Designing a nanobody against a metal-sulfur cluster assembly factor

A tyrosine on a β-strand marks this site on the target, a metal-sulfur cluster assembly factor, offering a partner both an aromatic ring and backbone hydrogen bonds. Helices and loops supply the rest of the surface, a mix of charged and nonpolar side chains.

Target sequence: MSPSALTKENVEDALTLVFDPEIHVDIVTMGLIYGVEILENKNVKVTMTMTTVACPYAPQLLKDVEEAVKEAGAHEVEIDVVFDPPWKPTPELRAMLGV

Starting nanobody: QVQLQESGGGLVQAGGSLRLSCAASERLSRFLLMGWFRQGPGKEREFAAAINLRNGNTYYADSVKGRFTISRDNDKNTVYLQMNSLKPDDTAVYYCAAFRLVFLGEYDEDEENEYWGQGTQVTVSS

Structure prediction before any mutation:
Amino acid sequence: MSPSALTKENVEDALTLVFDPEIHVDIVTMGLIYGVEILENKNVKVTMTMTTVACPYAPQLLKDVEEAVKEAGAHEVEIDVVFDPPWKPTPELRAMLGV
Amino acid sequence: QVQLQESGGGLVQAGGSLRLSCAASERLSRFLLMGWFRQGPGKEREFAAAINLRNGNTYYADSVKGRFTISRDNDKNTVYLQMNSLKPDDTAVYYCAAFRLVFLGEYDEDEENEYWGQGTQVTVSS
Repeated sequence: MSPSALTKENVEDALTLVFDPEIHVDIVTMGLIYGVEILENKNVKVTMTMTTVACPYAPQLLKDVEEAVKEAGAHEVEIDVVFDPPWKPTPELRAMLGV
Repeated sequence: QVQLQESGGGLVQAGGSLRLSCAASERLSRFLLMGWFRQGPGKEREFAAAINLRNGNTYYADSVKGRFTISRDNDKNTVYLQMNSLKPDDTAVYYCAAFRLVFLGEYDEDEENEYWGQGTQVTVSS
């Protein structure tokens, strides 16, 4: 048993340290994370989207997500990239992010 | 029910300073983001400053960078906006806002995930 428990909150906090390479805002603040699920054997599933299907930084972003979640205590990380619903910030968040 | 209470607005001469406060009825760790939006006369509401309460990162509109500083006091459930070198263009109603982190699978139609204060007037005279 790990001294510090693998928790949904710890994964969320780790994900706030992963930044979108174009906008330079963390991917949680951007609303890119649709779900986090702790699985058996300390495996973690992250459901997320991208701002566009053609993002040239997607491979690096996904690697950063995997590494952050592993640093939070995960053994294996499954990342499910979805585009439904498509990413759409609220007007207030859009103003904050400059998008 | 989350409540946000702003204070600290008022009338100040150009070049002066004010500090706005926004006290939340819940601990700040329940929110992802808190910050300030403002609406000047005849203008649409615009972003001024925000802080991510999970990682501590701060964000500023270009128009206030270097003059405004957002901060927090977790023990008082309060976020502050220190406004220095104020200009007449900073005249606005300033609204505190707070945003919860809600994932799609956790969405509850009856639960609010964004909250707004009533606003506080800041008037900067020339």

Numbering runs sequentially along each chain rather than by an antibody scheme. At the start, the binder's CDR3 covers that tyrosine, target Y34, while CDR2 meets target E12, D13, T16 and D26. CDR1 and the framework add packing around target V28 and M96. Every structure and every shift in binding here is computed, and none has been checked by experiment.

1. Q: What happens when Y59K puts a lysine in place of a CDR2 tyrosine? A: The candidate ranks far lower than the starting design, which remains the reference, our best so far. Y59 rests against target V25, whereas the lysine version cannot be placed reliably. A flexible, charged chain probably substitutes poorly for a ring on a nonpolar surface.

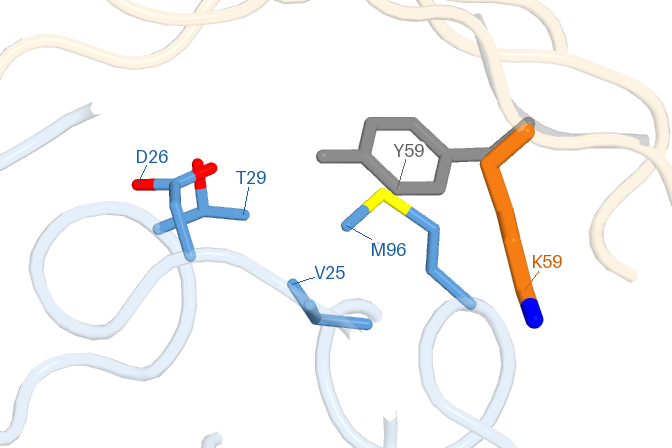
Y59K laid onto the earlier pose, with the old side chain gray, the new one orange, and target V25, D26, T29 and M96 blue. Here and below, any dashes link polar atoms that lie close in one sampled model; the discussion ignores those that don't recur across predictions.

2. Q: And the opposite charge, Y59D? A: This change is predicted to impair binding severely and is dropped. The tyrosine that meets target V25 is gone, and again no dependable complex emerges. Since both charges fare badly, the missing ring is a likelier cause than the sign of the charge.

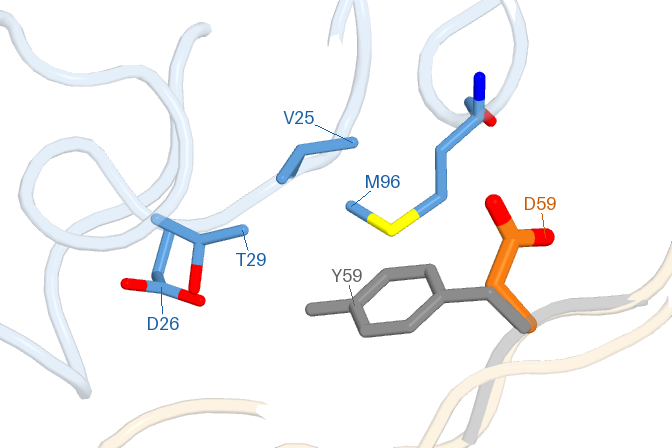
Y59D laid onto the earlier pose, beside target V25, D26, T29 and M96.

3. Q: How does N55L, also in CDR2, fare? A: It ranks far lower, so the reference stands. N55 lies against target T16 and hydrogen-bonds to its backbone and to target D26. Leucine is similar in size, but its side chain cannot make such bonds, which may be why the binder's placement becomes uncertain.

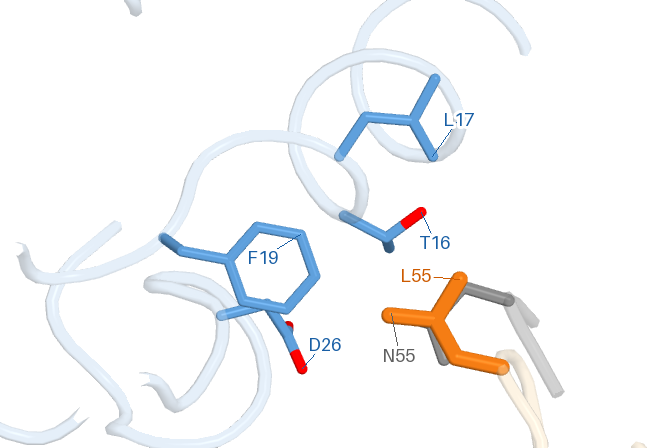
N55L with target T16, L17, F19 and D26.

4. Q: What about threonine there, N55T? A: It is predicted to impair binding greatly, and asparagine stays. No trustworthy pose shows what becomes of the bonds to target T16 and D26. Threonine is polar but short and branched, so it plausibly cannot reach the same partners.

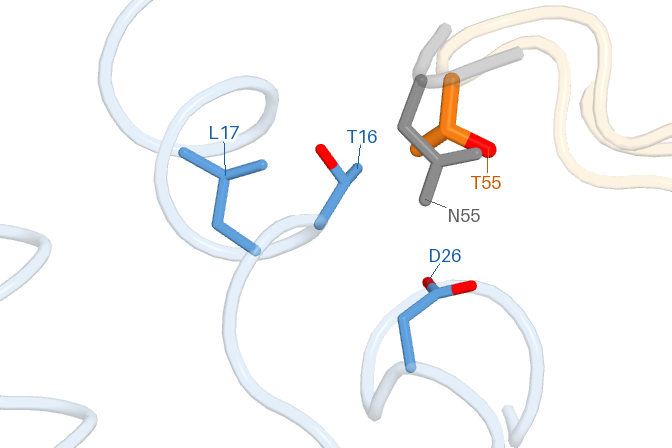
N55T with target T16, L17 and D26.

5. Q: In CDR3, what does G105L do? A: The candidate ranks far higher and becomes the reference. Glycine only grazes target Y34. Leucine packs against target Y34 and T47, and its backbone hydrogen-bonds to that of Y34. The side chain probably buries strand surface while steadying a flexible loop for backbone pairing.

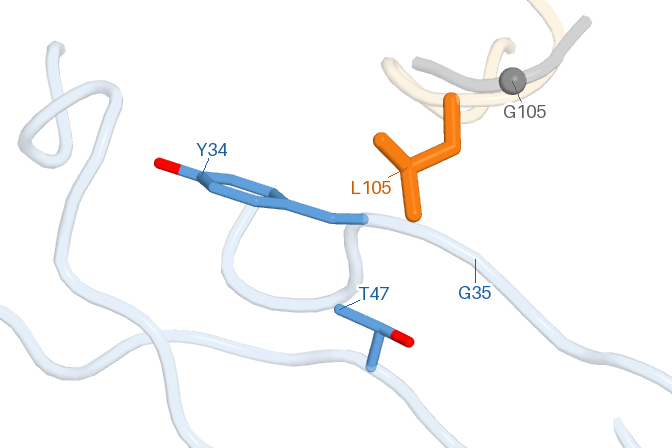
G105L with target Y34, G35 and T47.

6. Q: With L105 in place, how does Y59N compare? A: It ranks far lower and is discarded. In this reference Y59 leans on target M96, while asparagine leaves the complex without a reliable arrangement. A neutral polar residue thus joins the charged ones, suggesting that the position needs broad nonpolar contact.

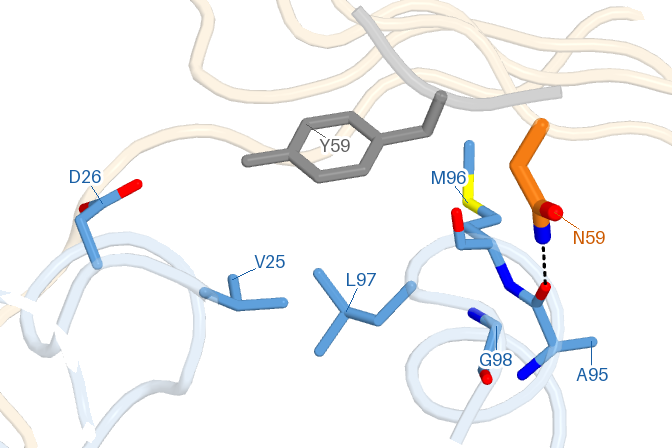
Y59N with target residues including V25, D26, A95 and M96.

7. Q: What follows from exchanging positive residues in CDR2, R54K? A: The change is predicted to impair binding, so arginine stays. R54 forms salt bridges with E12 and D13 on a target helix and touches T16. Lysine keeps D13 and T16 but loses E12, probably because its compact charged tip spans less than arginine's broad guanidinium group.

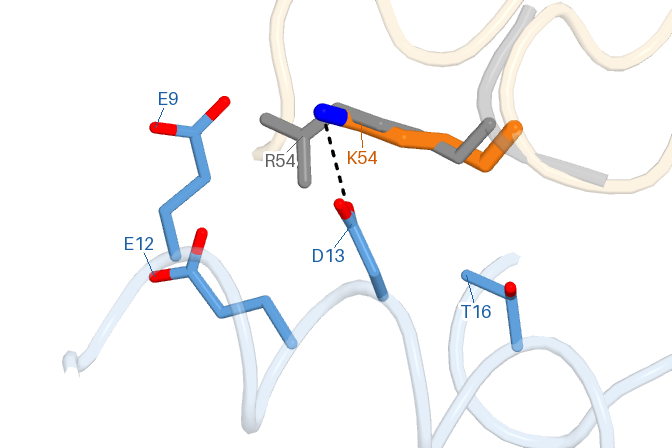
R54K with target E9, E12, D13 and T16.

8. Q: Where does N113H, in CDR3, rank? A: About level with the reference, which is retained. Neither asparagine nor histidine makes lasting contact with the target, so there seems to be little to gain or lose.

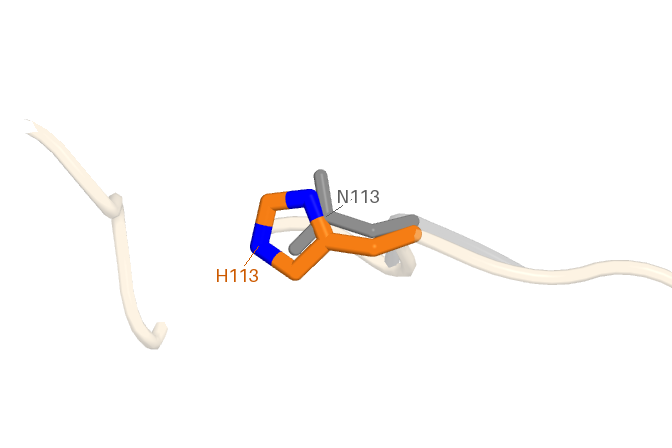
N113H, with no target residue near enough to draw.

9. Q: What is the effect of T58L in CDR2? A: Predicted binding is essentially unchanged, and the change is not kept. Neither side chain steadily engages the target. Nearby, binder N57 gains packing on target F19 while binder R54 loses its packing on target T16, shifts that may be minor or may cancel.

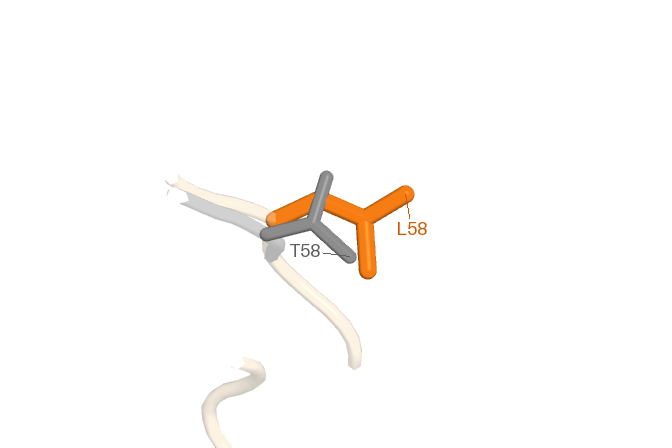
T58L, with no target residue in drawing range.

10. Q: What does E106M do in CDR3? A: It ranks lower, leaving the reference as it is. Glutamate forms a salt bridge with target K8, which methionine merely brushes. A long side chain without the negative charge appears to be insufficient.

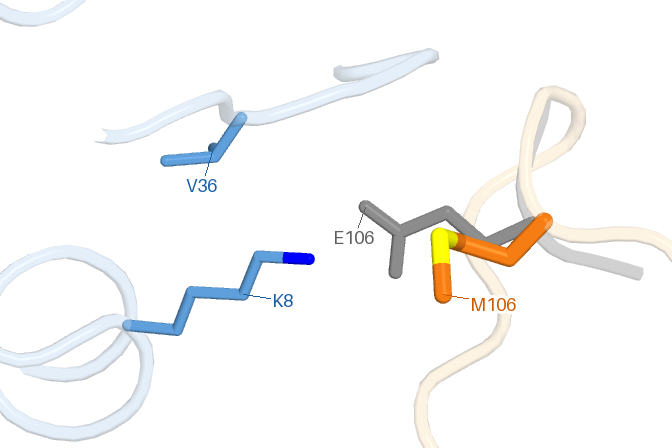
E106M with target K8 and V36.

11. Q: How does swapping isomers in CDR3, L101I, turn out? A: It is predicted to improve binding, and the new reference carries L101I/G105L. Both residues pack against target E12 and V28, so the contacts do not explain the gain. Isoleucine's branch nearer the backbone might fit more snugly or restrain the loop.

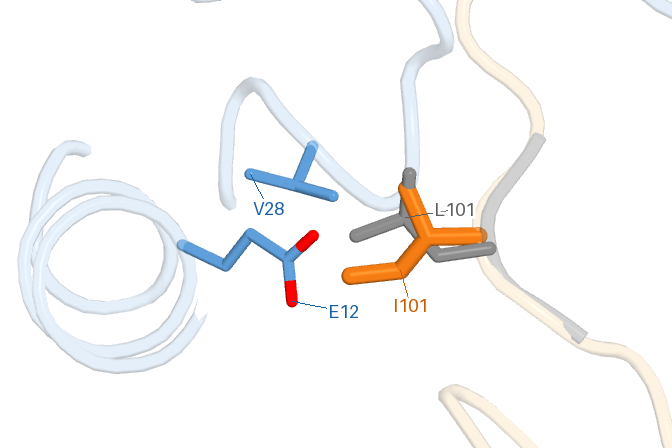
L101I with target E12 and V28.

12. Q: Back in CDR2, what comes of R54L? A: This candidate ranks far lower and is set aside. Leucine preserves the packing on target T16 but gives up the salt bridges to E12 and D13. Alongside lysine's milder penalty, this suggests that pairing with the acidic patch is the position's main job.

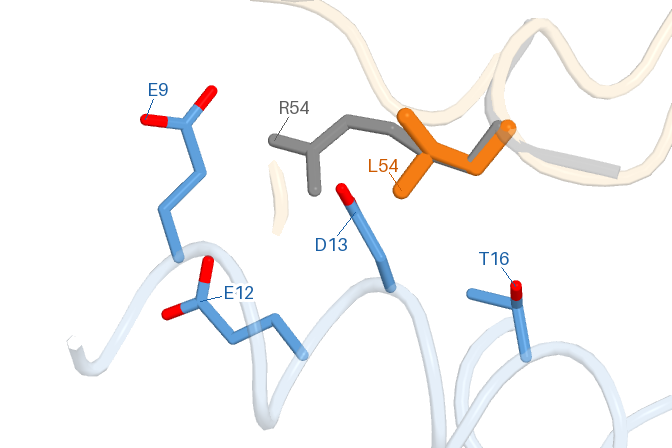
R54L with target E9, E12, D13 and T16.

13. Q: What happens with N55H? A: The change is predicted to impair binding and is not adopted. Histidine packs against target T16, F19 and D26 and still hydrogen-bonds to D26, but asparagine's bond to the T16 backbone disappears. Binder R54 also loses its salt bridge to target E12. The ring's extra packing apparently does not repay the disturbed polar network.

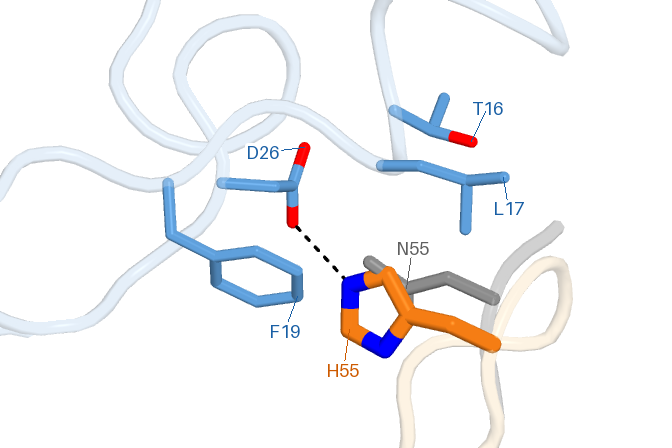
N55H with target T16, L17, F19 and D26.

14. Q: How does L105D fare in CDR3? A: It ranks lower, so leucine remains. Aspartate retains the backbone hydrogen bond with target Y34 but loses the packing on Y34 and T47. The nonpolar side chain therefore seems to contribute something beyond backbone pairing.

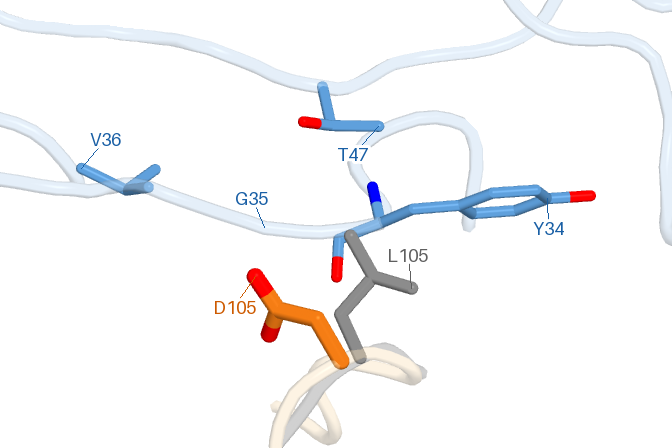
L105D with target Y34, G35, V36 and T47.

15. Q: What does N57R bring to CDR2? A: Predicted binding stays about the same, as does the reference. Asparagine only skims target F19, while arginine hydrogen-bonds to the backbone of target H24. The cost of ordering and desolvating a long side chain may offset that bond.

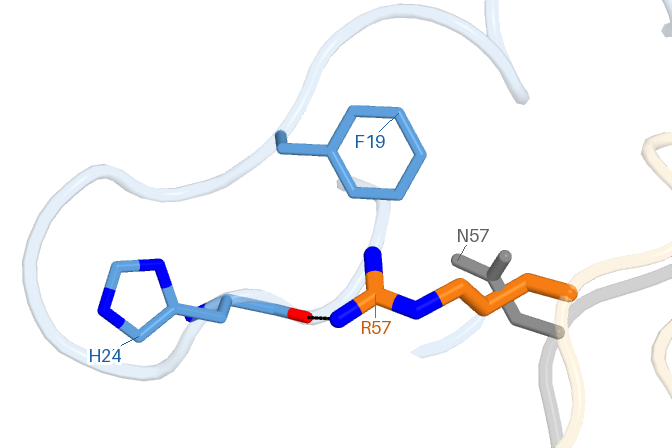
N57R with target F19 and H24.

16. Q: And an aromatic ring there, N57F? A: It ranks roughly even with the reference and is not carried forward. Phenylalanine turns the glancing touch on target F19 into real packing. As with arginine, an added contact brings no clear benefit, perhaps because this position is peripheral.

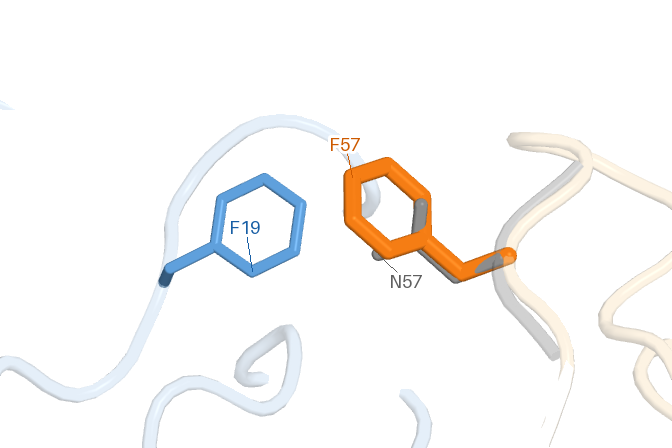
N57F with target F19.

17. Q: What does L105G do now that I101 is present? A: It is predicted to impair binding sharply, and leucine is kept. Glycine makes no stable contact, losing the packing on target Y34 and T47 along with the backbone bond to Y34. Aspartate keeps that bond and suffers less, which suggests that packing and pairing both count.

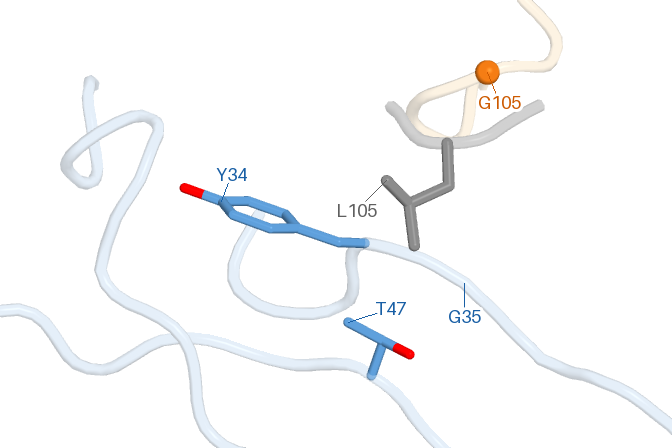
L105G with target Y34, G35 and T47.

The best design overall is L101I/G105L, which ranks far higher than the start and has a confidently modelled interface.

Final sequence: QVQLQESGGGLVQAGGSLRLSCAASERLSRFLLMGWFRQGPGKEREFAAAINLRNGNTYYADSVKGRFTISRDNDKNTVYLQMNSLKPDDTAVYYCAAFRIVFLLEYDEDEENEYWGQGTQVTVSS

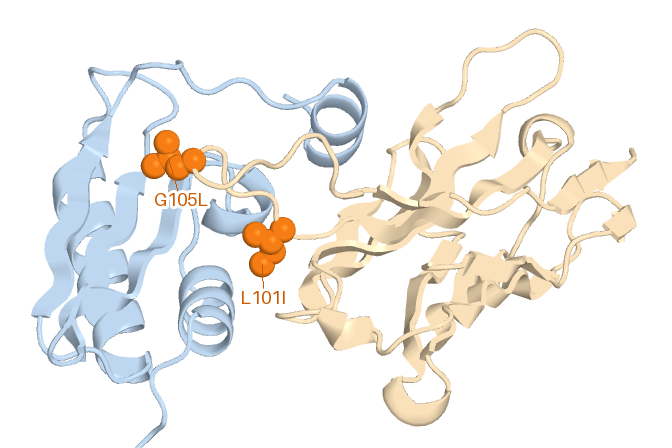
The whole final complex, with the target pale blue, the binder pale orange, and the changed side chains I101 and L105 as orange spheres.

What, then, does this target want? Along its Y34 strand, the predictions favor a nonpolar CDR3 that pairs backbone to backbone through binder L104 and L105, with L105 also covering target Y34 and T47. They prefer isoleucine to leucine at binder position 101, and glutamate at 106 facing target K8. Binder F103 packs broadly in this region, although neither it nor L104 is tested by a change.

In CDR2, the predictions favor arginine at 54 for target E12 and D13, asparagine at 55 for the target's T16 backbone and D26, and tyrosine at 59 against target V25 and M96. The changes tried at binder positions 57, 58 and 113 make little difference. For predicted binding, avoid charged or small polar residues at 59, glycine or aspartate at 105, and replacements that break the hydrogen bonds at 55 or the salt bridges at 54 and 106.